RuvC is the nuclease that resolves Holliday junctions during bacterial recombination, and the target here is a version from Bacteroidota. The binding site centres on a helix in its C-terminal half and the loop that follows. The binder is a helical minibinder of 67 residues.

Target: MKKKMRILGIDPGSNFMGYAIVISDGQSHEVIDLGVGSFQKLDSHLEKIKGITKFADKLIEEFKPDVLAIEEPFYGKNVQSMLKLGRAQGAVIACALRLDIPVFEYTPRRVKQSVTGKGGASKEQVAAMVSAITGIPNDGKSFDATDAVAIALCHVLSKDSDSSAPKKKSKPKGNWDQFLKDNPDRVDN

Starting binder: QRELSAPEIALEFAYESYERMLREKGDEEKAKEYFRDNLRAIRKAWGDEMNEEAQERLEELMREADQ

Computed backbone of the complex, before any changes:
Amino acid sequence: MKKKMRILGIDPGSNFMGYAIVISDGQSHEVIDLGVGSFQKLDSHLEKIKGITKFADKLIEEFKPDVLAIEEPFYGKNVQSMLKLGRAQGAVIACALRLDIPVFEYTPRRVKQSVTGKGGASKEQVAAMVSAITGIPNDGKSFDATDAVAIALCHVLSKDSDSSAPKKKSKPKGNWDQFLKDNPDRVDN
Amino acid sequence: QRELSAPEIALEFAYESYERMLREKGDEEKAKEYFRDNLRAIRKAWGDEMNEEAQERLEELMREADQ
């Protein structure tokens, strides 16, 4: 039986930050919360960093994650935007590390590859996968939140890649006992 | 070996999530509506990229969602 892990996924940004909380035992994944923090209306970048830090602290205190999975900053054309993004990411990382929560960084391409099998996957393909996992269709409210779920899933799939995906079922009506019988290598439990 | 493609994985997640919503005694009619919406989103997102196994599973689940 595999240990359940609580993953905080973060899609960093100075104006908007996507977050998701995923519980996984490597074979079953449940999103217990997701959303977007907004800092757009704050007057300065330093005020945005303060807001980001408080928001991350609140998520960590409320959900007590075992790990932080966060997307790496990308190398853009605008140096100032890269600096702001790096500061936002660093603030979140510091919130986790000061509490001895391990942090794992993933590139956008690696996240897409892990979740959809294709590093060049569309945002729609990623969002559809996330909506399937949550069970609640995300009709375009925010890609930041669905990207955060994908980042958390990337962590789970990278750690135990072959045992975390569900297997094909022969019948539409769910029968988890039959599913487990059809997939015996996930029954380490 | 028989590994599921991405759309097949998405279909199984959608079905698992649907069953979870039913077990939690939420609105059964809304759970089916969300399930249908998820199935349509998967079909739209992968479209021409779905293999025969994914298409057959999608049609099977769509029939269950319409009951």
């Amino acid at each position: 039986m595999k240990k359940k892990m609580r993953i905080l996924g973060i899609d960093p940004g100075s104006n908007f930050m996507g977050y998701a909380i995923v519980i996984s035992d490597g074979q079953s994944h449940e999103v217990i919360d997701l959303g977007v923090g907004s800092f757009q209306k704050l007057d300065s970048h330093l005020e945005k960093i303060k807001g980001i830090t408080k928001f991350a602290d609140k998520l960590i205190e409320e959900f007590k994650p075992d790990v932080l999975a966060i997307e790496e900053p990308f190398y853009g054309k605008n140096v100032q935007s890269m600096l702001k993004l790096g500061r936002a990411q660093g603030a979140v990382i510091a919130c986790a590390l000061r509490l001895d929560i391990p942090v794992f960084e993933y590139t956008p391409r690696r996240v897409k590859q892990s979740v959809t099998g294709k590093g060049g996957a569309s945002k729609e393909q990623v969002a559809a996968m996330v909506s399937a996992i949550t069970g609640i269709p995300n009709d375009g409210k925010s890609f930041d939140a669905t990207d955060a779920v994908a980042i958390a899933l990337c962590h789970v799939l990278s750690k135990d890649s072959d045992s975390s995906a569900p297997k094909k079922k022969s019948k539409p009506k769910g029968n988890w006992d039959q599913f487990l019988k059809d997939n015996p290598d996930r029954v380490d439990n | 070996q028989r590994e599921l493609s991405a759309p097949e994985i998405a279909l199984e997640f959608a079905y698992e999530s649907y069953e979870r919503m039913l077990r939690e005694k939420g609105d059964e009619e809304k759970a089916k509506e969300y399930f249908r919406d998820n199935l349509r989103a998967i079909r739209k997102a992968w479209g021409d990229e779905m293999n025969e196994e994914a298409q057959e599973r999608l049609e099977e689940l769509m029939r269950e969602a319409d009951q």

Nothing was tested at the bench; all structures and effects on binding are model predictions.

At the start, the binder's first helix lays I9, A10, F13 and A14 over target M129, A132 and I133, while its second helix runs from target P137 to Q125. Binder S17 and N38 hydrogen-bond to the target's backbone. Each design mutates the best design so far, initially this starting binder, and is compared with it.

## Design 1: R2F

R2F is predicted to be neutral. The arginine, in the binder's N-terminal loop, only grazes target D182 and N183, and the phenylalanine finds no lasting partner. The binder moves a little and its I9 picks up target W176, without evident benefit, so the mutation is not kept.

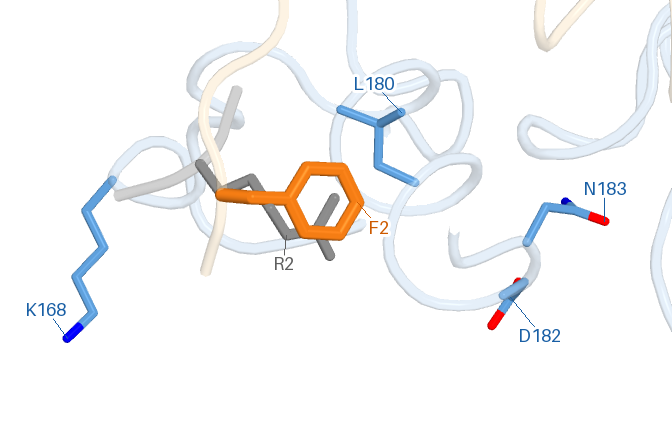
R2F near target K168, L180, D182 and N183, with the old side chain gray, the new one orange and target residues blue. Each close-up shows one of several predicted models, with close polar atoms joined by dashes; some don't hold up in repeat predictions, and the text doesn't count them.

## Design 2: E12D

Shortening an acidic side chain in the first helix with E12D is predicted to be harmless, though no improvement. Neither residue holds a stable contact with the target, and the charge is conserved, which may be why it matters so little. The binder keeps E12.

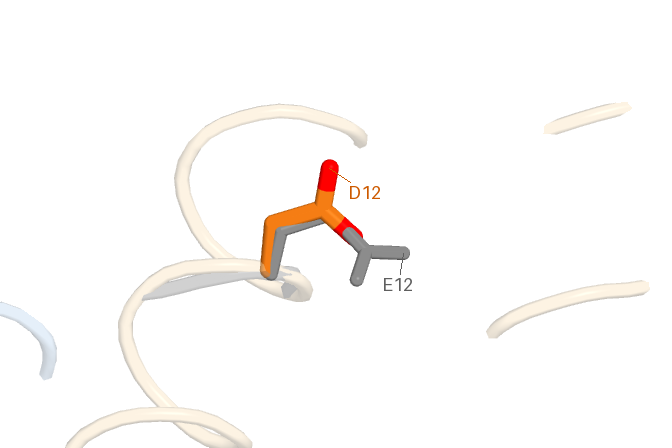
E12D, with the old binder superposed on the new pose and no target residue close enough to draw.

## Design 3: E12Q and A14Y

With E12Q and A14Y, both in the first helix, the binder is predicted to bind worse. Position 12 stays clear of the target. Where A14 rested on target A132, the tyrosine packs against S131 and A132 and hydrogen-bonds to S131 and the backbone of A128. That sounds attractive, but the binder now docks differently, perhaps because the ring cannot fit where a methyl group did. The two effects cannot be separated, and both mutations are dropped.

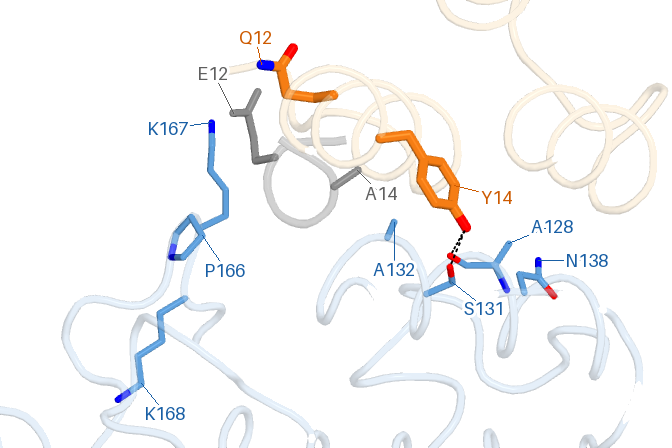
E12Q and A14Y, with target residues including A128, S131 and A132.

## Design 4: A6L and Y34N

Together, A6L and Y34N are predicted to be neutral. Early in the first helix, leucine packs on target T116, which alanine only brushed. In the second helix, asparagine trades the tyrosine's packing on target I136 and P137 for a hydrogen bond to the G135 backbone, and binder M21 loses touch with G135. Gains and losses may cancel; neither mutation is retained.

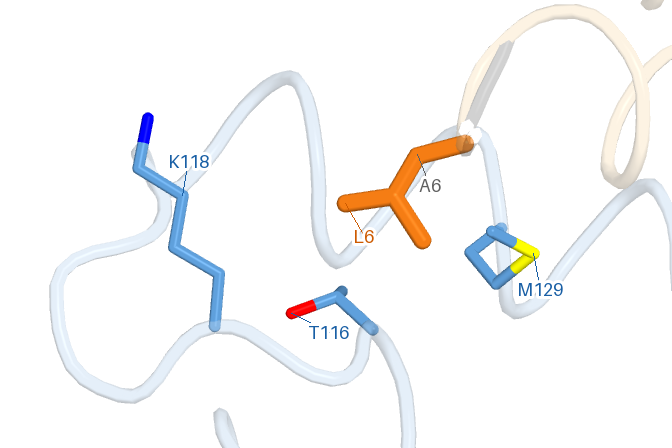
A6L beside target T116, K118 and M129, with the old binder superposed on the new pose.

## Design 5: N38M and I42Y

The second-helix pair N38M and I42Y is predicted to be strongly deleterious, and no reliable docking emerges. Methionine cannot replace the hydrogen bonds from binder N38 to the backbone of target S131 and G135. Tyrosine adds bulk where I42 lay just within reach of target A128 and A132. Either could be responsible, and both are discarded.

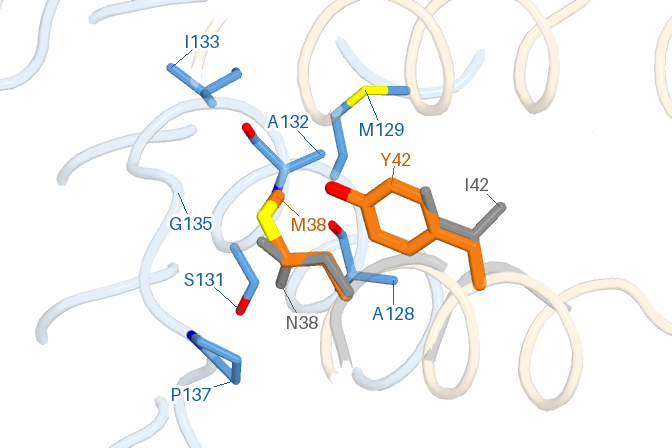
N38M and I42Y superposed on the earlier pose, near target A128, S131, A132, G135 and P137.

## Design 6: A6S and A10F

A binder carrying A6S and A10F is predicted to bind far worse, with no convincing placement on the target. In the first helix, A6 only skimmed target T116 and M129, whereas A10 sat directly on M129. Crowding by the phenylalanine seems the likelier cause, although it is not tested alone. The starting binder stands.

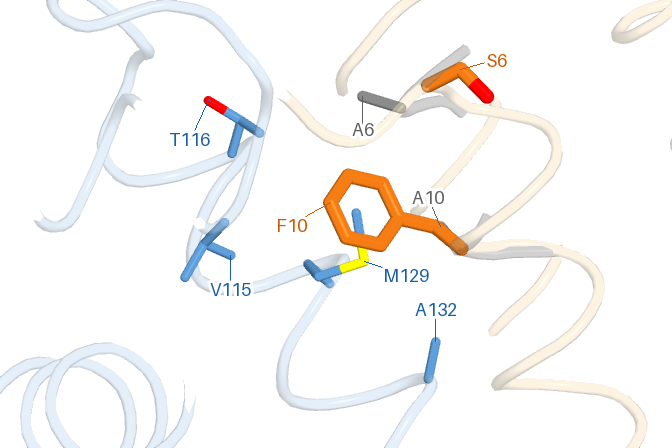
A6S and A10F superposed on the earlier pose, beside target V115, T116, M129 and A132.

## Design 7: R57Y

R57Y, in the third helix, is predicted to leave binding about the same. Neither arginine nor tyrosine engages the target consistently, so the aromatic ring appears to have nothing to offer here. R57 stays.

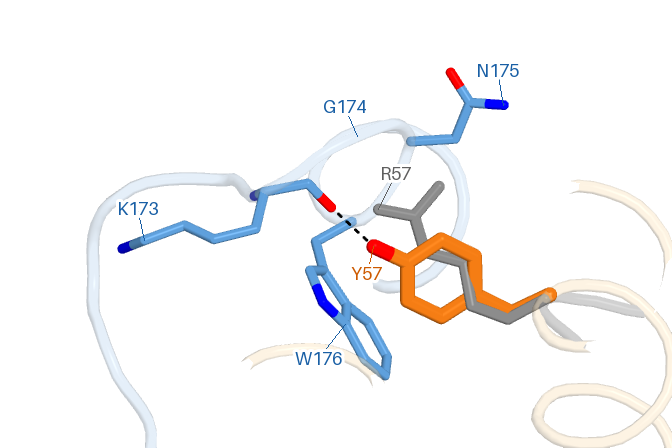
R57Y near target K173, G174, N175 and W176, with the old binder superposed on the new pose.

## Design 8: A14Y and A45L

Combining A14Y with A45L is predicted to be very harmful, and the model cannot settle on a complex. Both alanines lay directly against the target helix: A14 on A132, and A45, from the binder's second helix, on E124 and Q125. Larger side chains plausibly hold the helices apart, which might also break the hydrogen bond from the A45 backbone to target Q125. Both alanines remain.

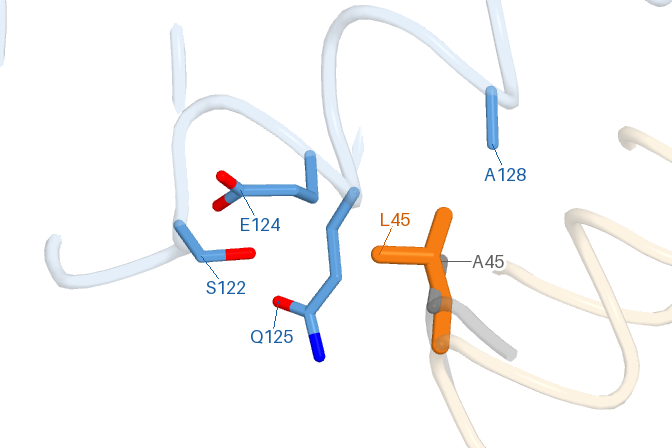
A45L superposed on the earlier pose, facing target S122, E124, Q125 and A128.

## Design 9: F13L

F13L alone is predicted to bind much worse. The phenylalanine, midway along the first helix, covered target A132 and I133. Leucine keeps A132 and meets F179 but lets go of I133, while binder A14 and M21 lose their packing on target A132 and G135. The shorter, branched side chain may lack the reach to seat this helix, despite being hydrophobic. It is not adopted.

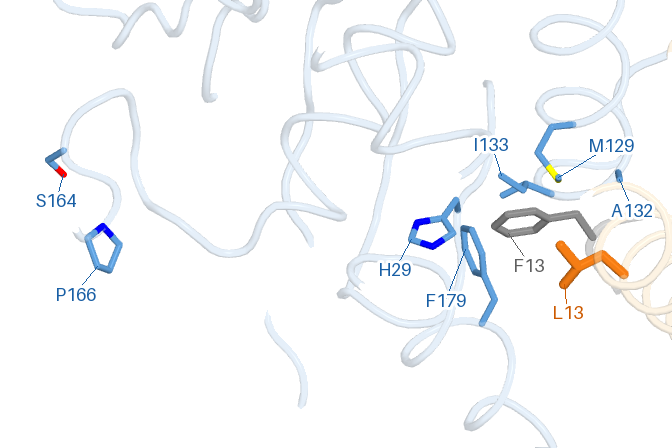
F13L among target residues including M129, A132, I133 and F179.

## Design 10: S17A and A45S

S17A with A45S is predicted to be highly deleterious, leaving the binder's position uncertain. S17A removes the first-helix hydroxyl that hydrogen-bonded to the backbone of target A132 and I133. A45S adds a hydroxyl in the close fit against target E124 and Q125. Either might disrupt the interface, and neither goes forward.

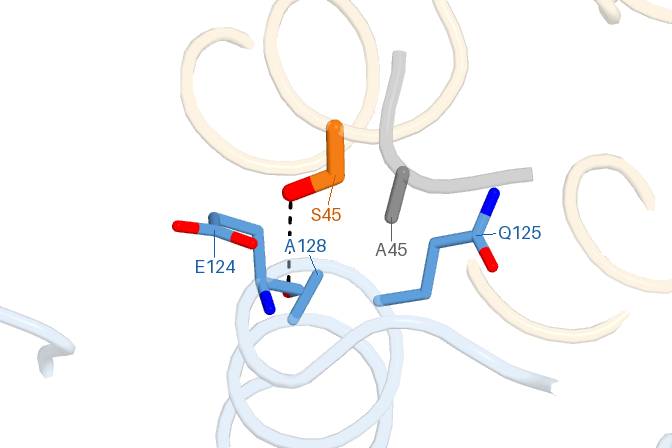
A45S beside target E124, Q125 and A128.

## Design 11: F13R

F13R is predicted to be beneficial. Like phenylalanine, arginine packs on both A132 and I133 of the target. Its long aliphatic stem can presumably cover them as leucine did not, while leaving the charged tip near solvent. The binder resettles, with its Y34 now hydrogen-bonding to the target's S131 backbone and taking over from M21 against G135. This rearrangement may contribute to the gain. The F13R binder becomes the best design so far.

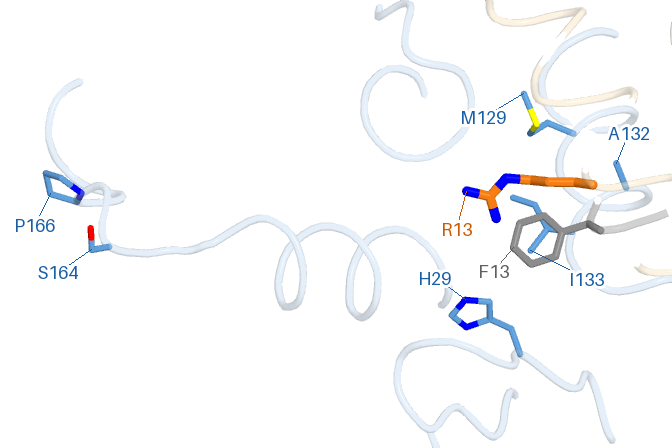
F13R with target H29, M129, A132, I133, S164 and P166.

## Design 12: S17T and Y34R

Adding S17T and Y34R gives a design that is predicted to bind better again. Threonine keeps a hydroxyl and hydrogen-bonds to the backbone of target A132 and I133, where serine in the F13R binder reached only A132. R34 gives up the tyrosine's bond to target S131, instead hydrogen-bonding to the G135 backbone and packing on P137. Asparagine also reached that backbone in design 4, with no overall gain, so the bond alone may not suffice.

Further away, binder L4 now packs on K167 and K168 in the target's C-terminal tail, and binder E12 on S170. The credit cannot be divided, and both mutations join F13R in the best design so far.

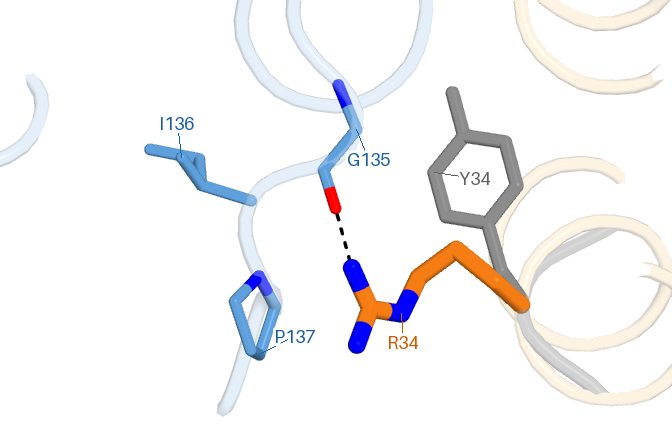
Y34R beside target G135, I136 and P137, with the old binder superposed on the new pose.

## Design 13: I9Y and W46S

I9Y and W46S together are predicted to bind far worse, and no dependable complex forms. Binder I9 packed between target M129 and P166, and W46, in the second helix, lay against target Q125. Tyrosine may be too large for the first site, while serine removes a broad packing surface from the second. Both are set aside.

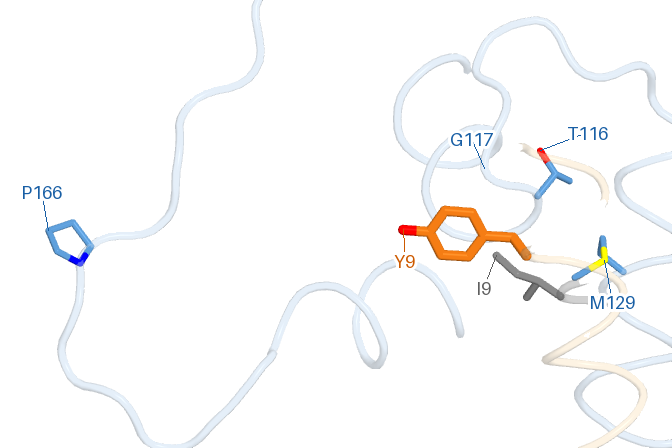
I9Y near target T116, G117, M129 and P166.

## Design 14: M21E and E64I

The pairing of M21E in the first helix and E64I in the third is predicted to be harmful. Neither original residue had a persistent target contact; I64 still has none, and E21 just grazes target G135. Binder L4 and E12 lose their hold on the target's tail, for reasons the local contacts do not reveal. The pair is not kept.

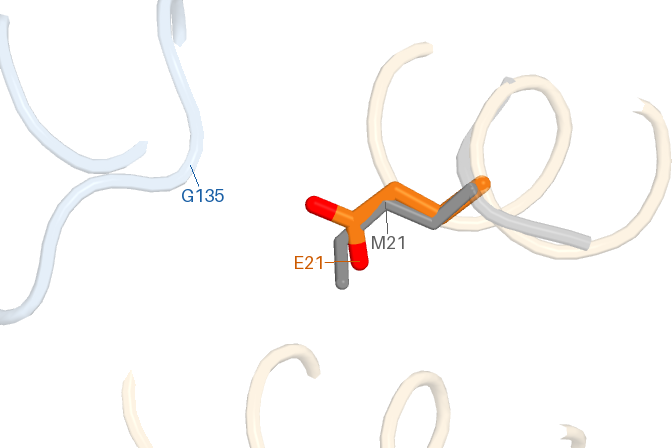
M21E next to target G135.

## Design 15: M21E

On its own, M21E is also predicted to bind worse, so E64I is not needed for a loss. Glutamate again skims target G135, while binder E12, R13 and R34 lose their packing on target S170, P166 and P137, respectively. A carboxylate may sit poorly beside the loop's backbone carbonyls, or distract R34. Methionine stays.

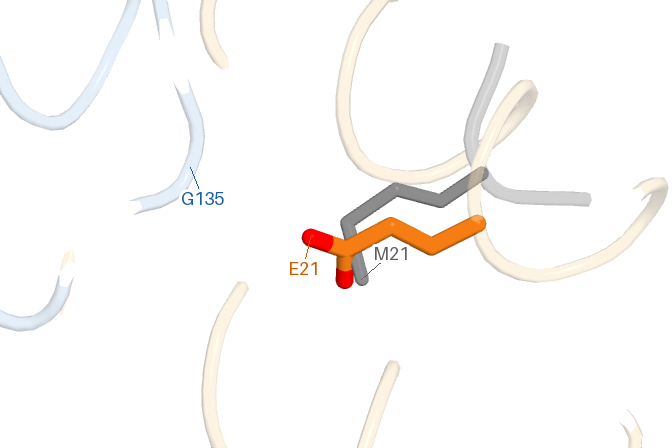
The single mutation M21E beside target G135.

## Design 16: N38S

N38S is predicted to be deleterious. The asparagine packed on target S131 and hydrogen-bonded to its backbone, whereas serine, though polar, seems too short and hardly meets S131 or A132. Binder R20 gains a hydrogen bond to target S28, but L4 and E12 lose their packing on the tail. N38 is retained.

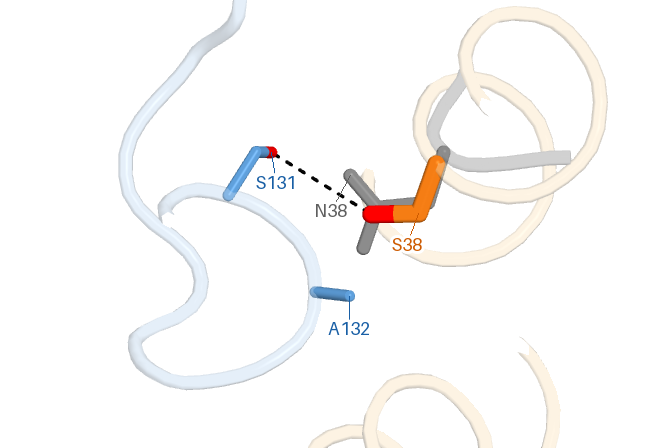
N38S facing target S131 and A132.

## Design 17: N38A

With N38A, the binder is likewise predicted to bind worse. Alanine makes only glancing contact with target S131 and A132, and the same tail contacts disappear. Taken with serine, this suggests the position needs both the reach and the hydrogen bonding of asparagine. This mutation is also dropped.

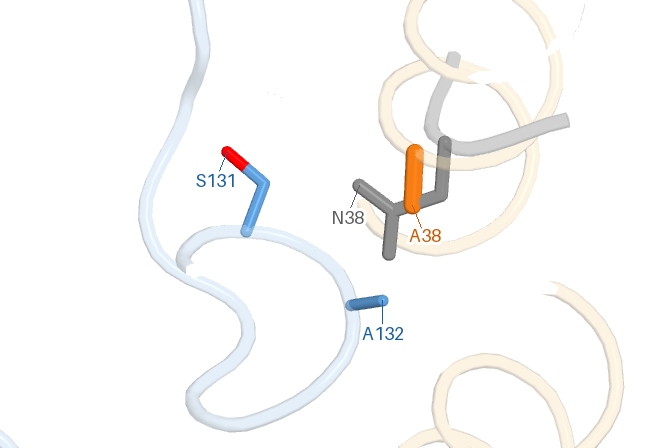
N38A facing target S131 and A132.

## What the target wants

The best design overall is design 12, carrying F13R, S17T and Y34R. It is predicted to bind far better than the starting binder, with a confidently modelled interface.

Final binder: QRELSAPEIALERAYETYERMLREKGDEEKAKERFRDNLRAIRKAWGDEMNEEAQERLEELMREADQ

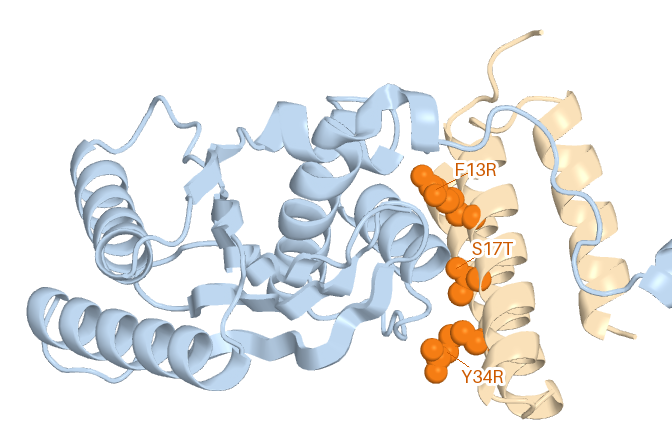
The final complex, with the target pale blue, the binder pale orange and side chains that differ from the start as orange spheres.

The predictions favor a close fit along the target helix. That means alanines at binder positions 10, 14 and 45, facing target M129, A132 and E124/Q125, flanked by hydrophobic I9 and W46. Designs that enlarged those alanines fared worse, though each carried a second mutation. Position 13 appears to need enough reach to cover target A132 and I133, with arginine preferred to phenylalanine and leucine strongly disfavored.

Where the target helix ends, the predictions favor hydrogen-bond donors for its exposed backbone: binder T17 to A132 and I133, N38 to S131, and R34 to G135. The support is most direct for N38, since T17 and R34 arrived together. Shortening residue 38 and placing glutamate at 21 are both disfavored.

At the edges, binder E49 forms a salt bridge with target K118, and binder L4, E12, Y15 and R57 meet the target's tail. Tail contacts come and go with distant mutations, so they look less dependable than the close helical packing and backbone hydrogen bonds at the centre.